Mutating an antibody Fv against a Mycenaceae CTAG/Pcc1 family protein

Target, a CTAG/Pcc1 family protein from Mycenaceae: MSSDPDWHTITIRIPFASAKHALIAMQAIQVDAELQPHAVKRTLSVEEDVLIATFDTLTVRLARLTVNSFLENVDLVVRTLQEFGPQADHRPS

Starting binder, with heavy (HC) and light (LC) chains each numbered sequentially: VH: QVQLQQWGAGLLKPSETLSLTCAVYGGSLRGYGWSWIRQPPGKGLEWIGEIYSSGTAFYNPSLKSRVTMSVDTSKNQFSLKVSSVTAADTAVYFCARLTLEDDGLDVWGKGTTVTVSS VL: QSVLTQPPSASGTPGQRVSISCSGSSSNIGGGYVWWYQQLPGTAPKLLIFTNNKRPSGVPDRFSGSKSGTSASLAISGLRSEDEADYYCAAEDRILEVDVFGTGTKVTVL

All structures and outcomes here were computed predictions, unchecked by experiment.

Round 1. Lysine in place of HC Glu50, with proline in place of HC Leu98, was expected to weaken binding. The glutamate had formed a salt bridge with target Arg64, and the leucine had rested against target Arg61 and Leu65. The variant could not be placed reliably, and either charge reversal or the proline might have been responsible.

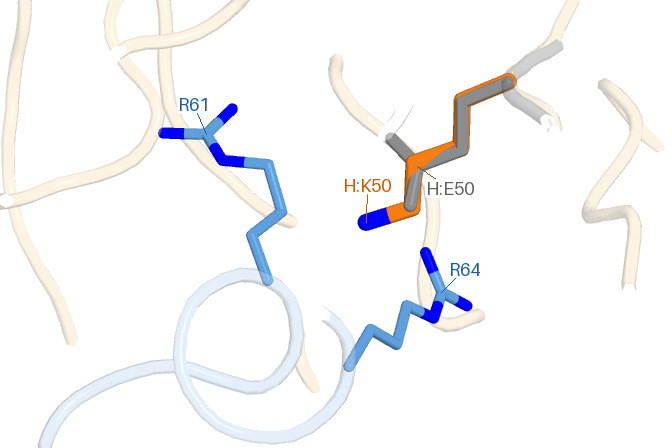
Lysine in place of HC Glu50, overlaid on the earlier pose, with the old side chain gray, the new orange, and target Arg61 and Arg64 blue. Only one of the repeated predictions is pictured each time, with dashes for its possible hydrogen bonds; the discussion ignores those that don't recur across predictions.

Round 2. The variant with tryptophan in place of HC Gly33, in CDR-H1, was predicted to bind worse. Glycine had only grazed target Leu65, and tryptophan left no dependable binding arrangement, suggesting little room for a large side chain.

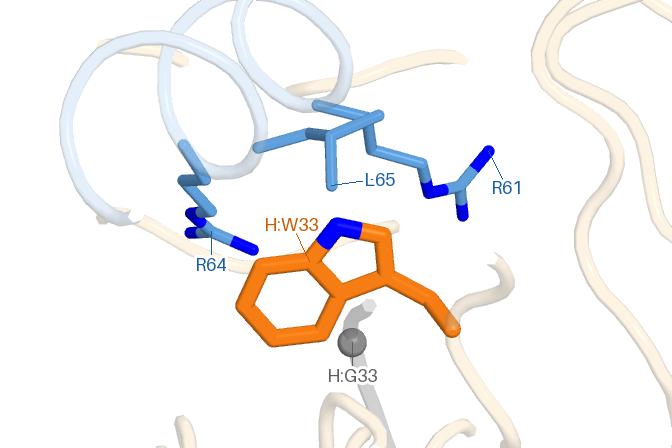
Tryptophan in place of HC Gly33, with target Arg61, Arg64 and Leu65.

Round 3. Glutamate in place of HC Asp102, in CDR-H3, seemed to help predicted binding greatly, and this variant became the parent sequence. Aspartate had brushed target Gln36, whereas glutamate made no lasting contact. HC Leu100 and Glu101 exchanged backbone hydrogen bonds to target Gln36 for packing, and HC Asp103 settled against target Thr59. The benefit may have come indirectly through loop shape, but the contacts did not clearly explain it.

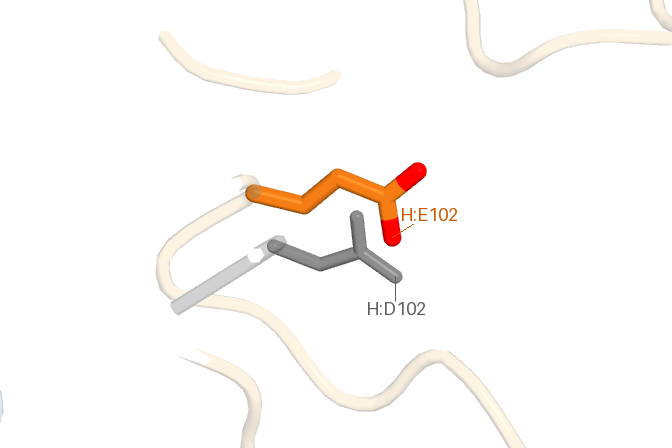
Glutamate in place of HC Asp102, with no target residue near enough to draw.

Round 4. With arginine in place of HC Ser53, in CDR-H2, the modelled grip was no tighter or looser, so the parent sequence stayed. Serine's hydrogen bond to target Glu72 gave way to packing against that residue, and both backbone bonds to target Gln36 returned. Gains and losses apparently balanced.

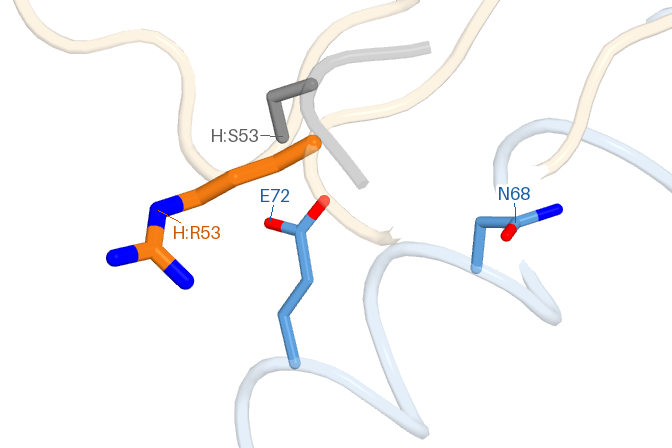
Arginine in place of HC Ser53, with target Asn68 and Glu72.

Round 5. When the binder took on asparagine in place of HC Leu98, its predicted engagement was severely impaired. This CDR-H3 leucine had lain against target Arg61, and the variant found no convincing placement. A short polar group was probably a poor substitute for hydrophobic packing along the arginine.

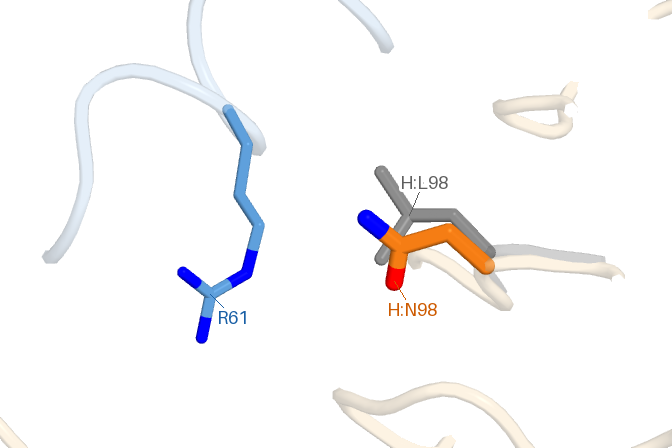
Asparagine in place of HC Leu98, overlaid on the earlier pose, with target Arg61.

Round 6. Following the mutation to arginine in place of HC Gly33, the binder was predicted to bind far less tightly. Where glycine had skimmed target Leu65, arginine pressed against target Leu62 and Leu65 and brought positive charge near target Arg61. The binder shifted, and HC Glu50 switched its salt bridge from target Arg64 to Arg61. As with tryptophan, crowding seemed likely, here perhaps compounded by repulsion.

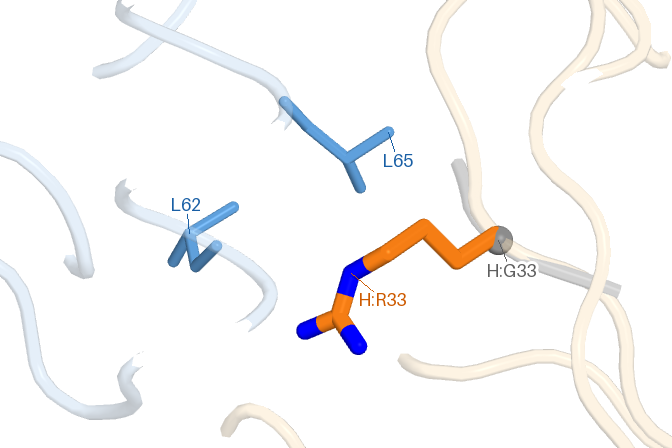
Arginine in place of HC Gly33, with the old binder overlaid on the new pose beside target Leu62 and Leu65.

Round 7. Asparagine in place of HC Arg30, with threonine in place of LC Tyr33, was expected to weaken binding greatly. Asparagine still lay against target Glu72 but lacked a complementary charge. In CDR-L1, tyrosine's packing on target Leu58 was replaced by faint contact with target Thr59. Neither mutation could be singled out as the cause.

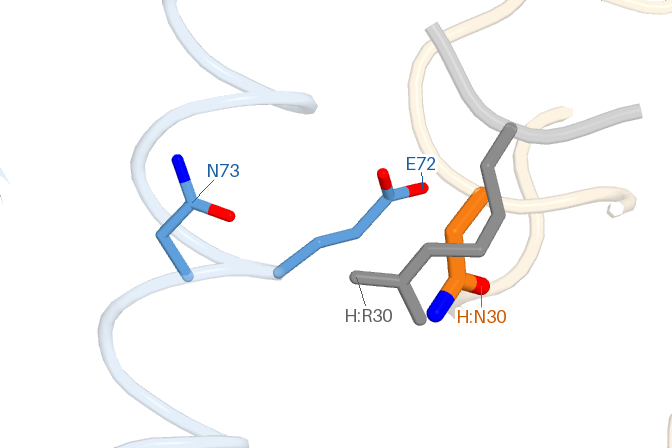
Asparagine in place of HC Arg30, with target Glu72 and Asn73.

Round 8. The variant with asparagine in place of HC Asp103, in CDR-H3, was predicted to bind far worse. It kept the hydrogen bonds to target Thr59 and Arg61 and the contact with Leu62, but lost the salt bridge to Arg61 and packing on Thr59. Because aspartate and asparagine are similar in size, the missing charge was the likeliest cause.

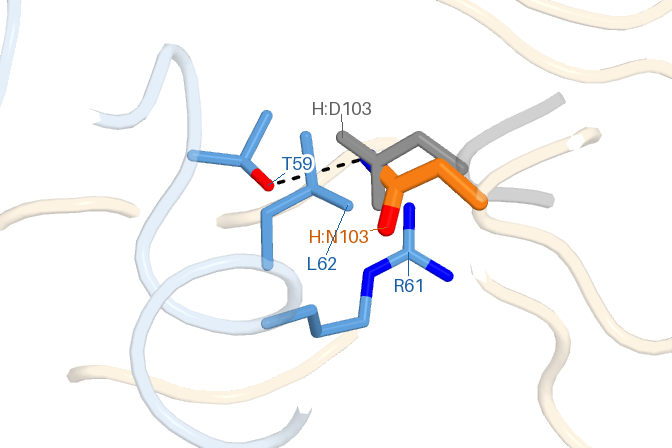
Asparagine in place of HC Asp103, with target Thr59, Arg61 and Leu62.

Round 9. Tyrosine in place of HC Phe58, in CDR-H2, seemed to help modelled binding and joined the parent sequence. The ring still lay against target Arg64, and the residue gained a hydrogen bond to target Asn68. The added hydroxyl plausibly supplied a polar contact without sacrificing that packing.

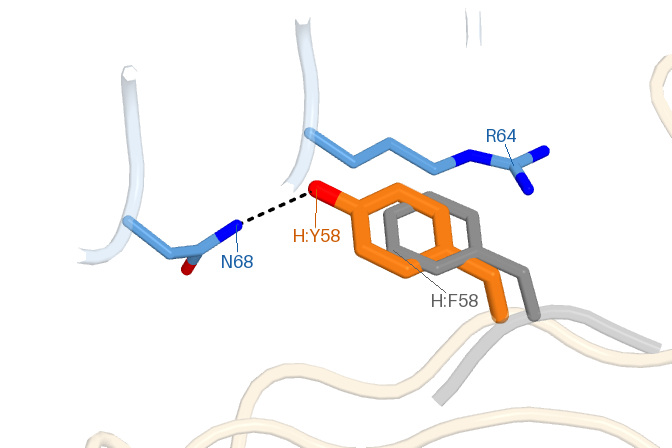
Tyrosine in place of HC Phe58, with target Arg64 and Asn68.

Round 10. With tryptophan in place of LC Asp99, in CDR-L3, the computed grip was far looser. Tryptophan still touched target Arg61 but could not reproduce aspartate's salt bridge. A new bridge between LC Glu97 and target Arg64 apparently failed to compensate.

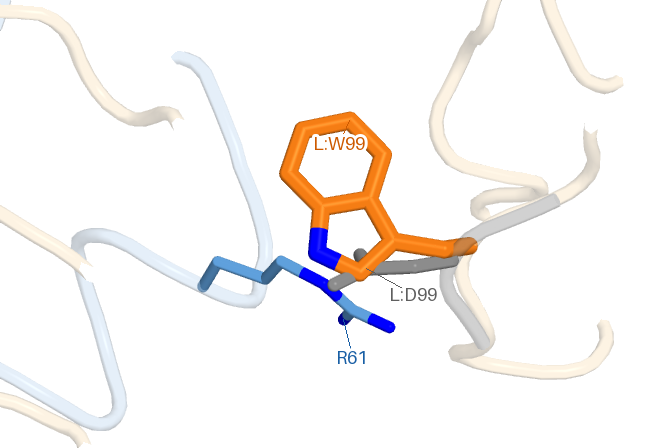
Tryptophan in place of LC Asp99, with target Arg61.

Round 11. When the binder took on tryptophan in place of HC Asp103 and asparagine in place of LC Glu97, its predicted engagement was greatly impaired. Tryptophan spread across target Leu58, Thr59 and Leu62 but gave up the salt bridge and backbone bond to Arg61. The LC residue moved its packing from target Val60 to Arg61 while still hydrogen-bonding to Arg64. The binder shifted, losing bonds to target Asn68 and Glu72. Charge loss fitted round 8, although either mutation could have contributed.

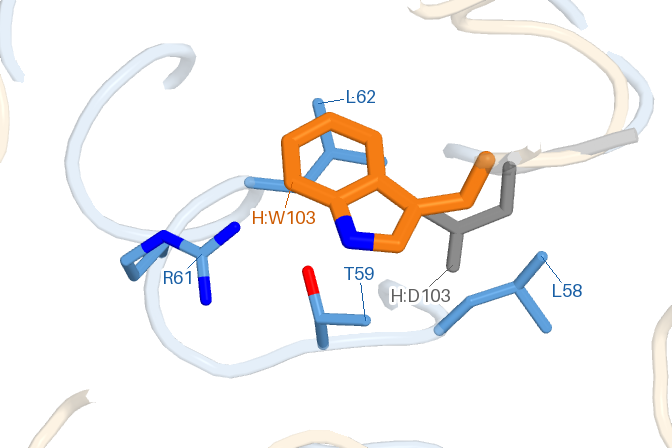
Tryptophan in place of HC Asp103, with the old binder overlaid on the new pose beside target Leu58, Thr59, Arg61 and Leu62.

Round 12. Following the mutation to proline in place of LC Tyr33, the binder was predicted to bind about as tightly as the parent sequence, which was retained. Packing moved from target Leu58 to Thr59, LC Arg94 bonded to the backbone of target Asp6, and the backbone bonds to target Gln36 returned. HC Leu100 lost packing on target Gln36 and Leu65, perhaps offsetting those gains.

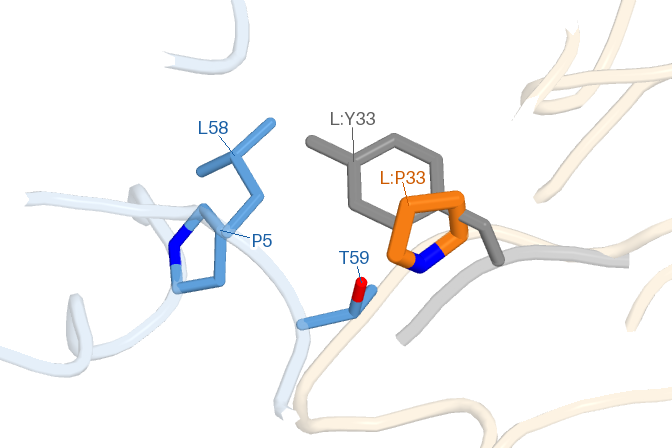
Proline in place of LC Tyr33, with target Pro5, Leu58 and Thr59.

Round 13. Arginine in place of HC Ser53, together with proline in place of LC Tyr33, was expected to improve binding, and both entered the parent sequence. Arginine gave up serine's hydrogen bonds to target Glu72 and scarcely reached it. Proline again moved packing from target Leu58 to Thr59, accompanied by the same new bonds to target Asp6 and Gln36. Each mutation had been neutral alone, the arginine in an earlier parent sequence, and the contacts did not reveal why the pair helped.

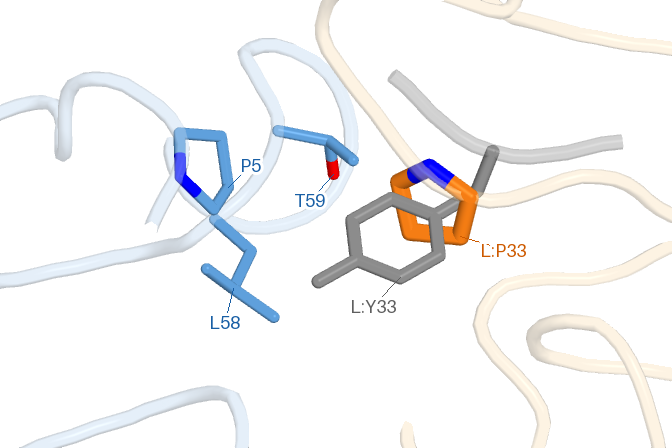
Proline in place of LC Tyr33, with target Pro5, Leu58 and Thr59.

Round 14. The variant with glycine in place of HC Glu101 and serine in place of LC Gly31 was predicted to bind far worse. The HC position lost its backbone bond to target Gln36, while the LC position still only grazed target Pro5. Bonds to target His8, Thr59 and Arg64 also disappeared. Glycine may have loosened CDR-H3, but its effect was not separated from serine's.

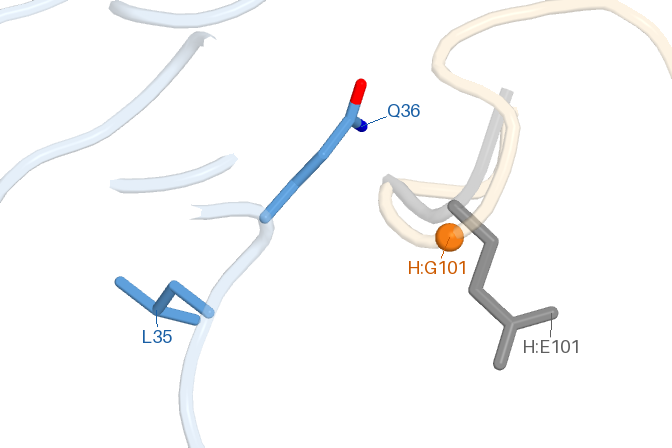
Glycine in place of HC Glu101, with target Leu35 and Gln36.

Round 15. Glutamine in place of HC Ser54, in CDR-H2, seemed to do nothing for predicted binding and was not kept. Serine had lightly touched target Asn68 and Glu72, and the longer glutamine packed against Glu72. LC Arg94 lost its bond to target His8, possibly cancelling any benefit.

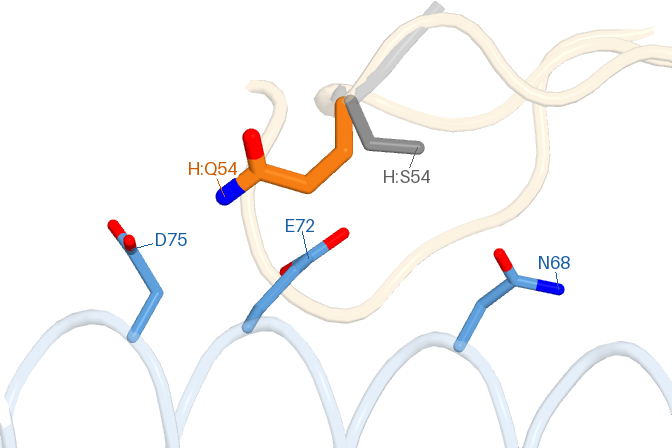
Glutamine in place of HC Ser54, with target Asn68, Glu72 and Asp75.

Round 16. With phenylalanine in place of HC Leu98, the modelled grip was about the same, and leucine stayed. The ring added target Leu62 to the existing contacts with Arg61 and Leu65. However, HC Asp103 lost its hydrogen bonds to target Thr59 and Arg61, and HC Glu50 turned from target Arg64 to Arg61. A larger hydrophobic residue thus appeared acceptable without being an advantage.

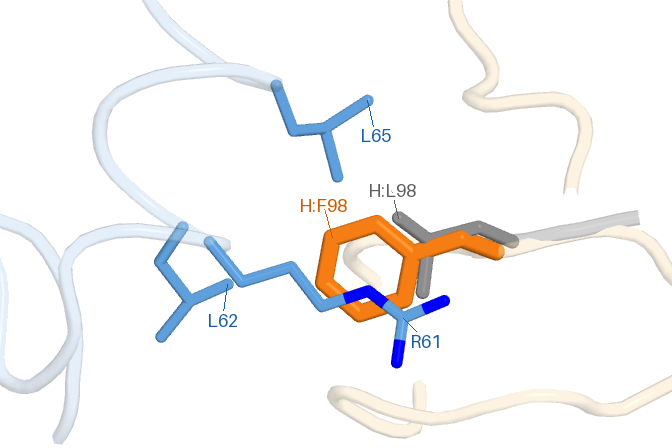
Phenylalanine in place of HC Leu98, with target Arg61, Leu62 and Leu65.

Round 17. When the binder took on proline in place of HC Tyr58, its predicted engagement was impaired. Proline still met target Arg64 but lost the hydrogen bond to target Asn68. HC Ser54 picked up a bond to that asparagine, apparently without making up for the tyrosine.

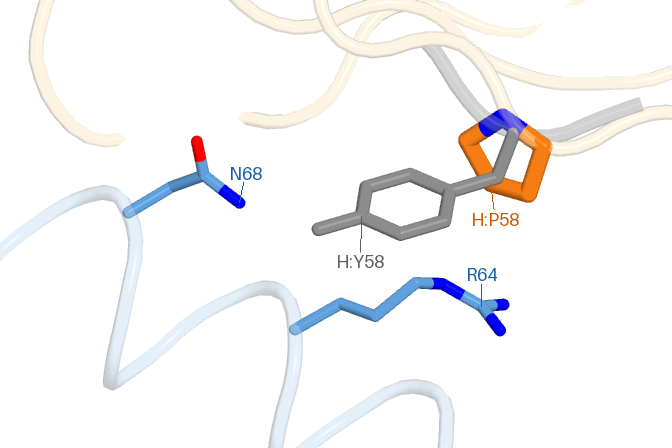
Proline in place of HC Tyr58, with target Arg64 and Asn68.

Round 18. Following mutations to histidine in place of HC Glu101 and tyrosine in place of LC Asp99, the binder was predicted to bind far less tightly. Histidine preserved the backbone bond to target Gln36. Tyrosine remained against target Arg61, but that arginine lost its salt bridges to both LC Asp99 and HC Asp103. This echoed round 10, though histidine might also have contributed.

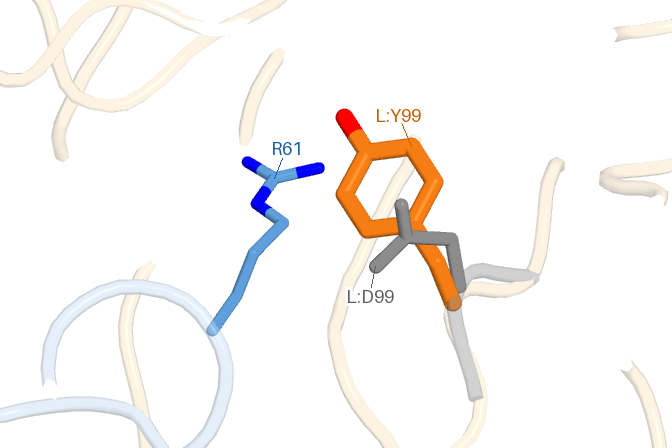
Tyrosine in place of LC Asp99, with target Arg61.

The best design came from round 13 and was predicted to bind far better than the start. It carried arginine in place of HC Ser53, tyrosine in place of HC Phe58, glutamate in place of HC Asp102 and proline in place of LC Tyr33.

Final sequence: VH: QVQLQQWGAGLLKPSETLSLTCAVYGGSLRGYGWSWIRQPPGKGLEWIGEIYRSGTAYYNPSLKSRVTMSVDTSKNQFSLKVSSVTAADTAVYFCARLTLEEDGLDVWGKGTTVTVSS VL: QSVLTQPPSASGTPGQRVSISCSGSSSNIGGGPVWWYQQLPGTAPKLLIFTNNKRPSGVPDRFSGSKSGTSASLAISGLRSEDEADYYCAAEDRILEVDVFGTGTKVTVL

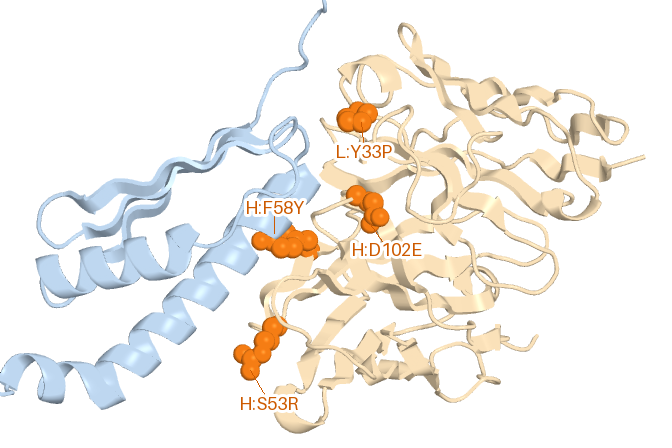
The final complex, with the target pale blue, the binder pale orange and side chains that differ from the start as orange spheres.

Above all, the predictions favored acidic partners for the target's helical arginines: HC Asp103 and LC Asp99 for target Arg61 and, on less direct evidence, HC Glu50 for target Arg64. Around them they favored leucine or phenylalanine at HC position 98, and tyrosine at HC position 58 to reach both target Arg64 and Asn68. HC Tyr52, LC Glu92 and LC Arg94 also carried the interface but were never varied, and backbone bonds tied CDR-H3 to target Gln36 and CDR-H1 to target Glu72.

For less visible reasons, the predictions preferred glutamate at HC position 102 and the pairing of HC Arg53 with LC Pro33. They disfavored removing either aspartate beside target Arg61, putting bulky residues in place of HC Gly33, and using a short polar side chain at HC position 98 or proline at HC position 58.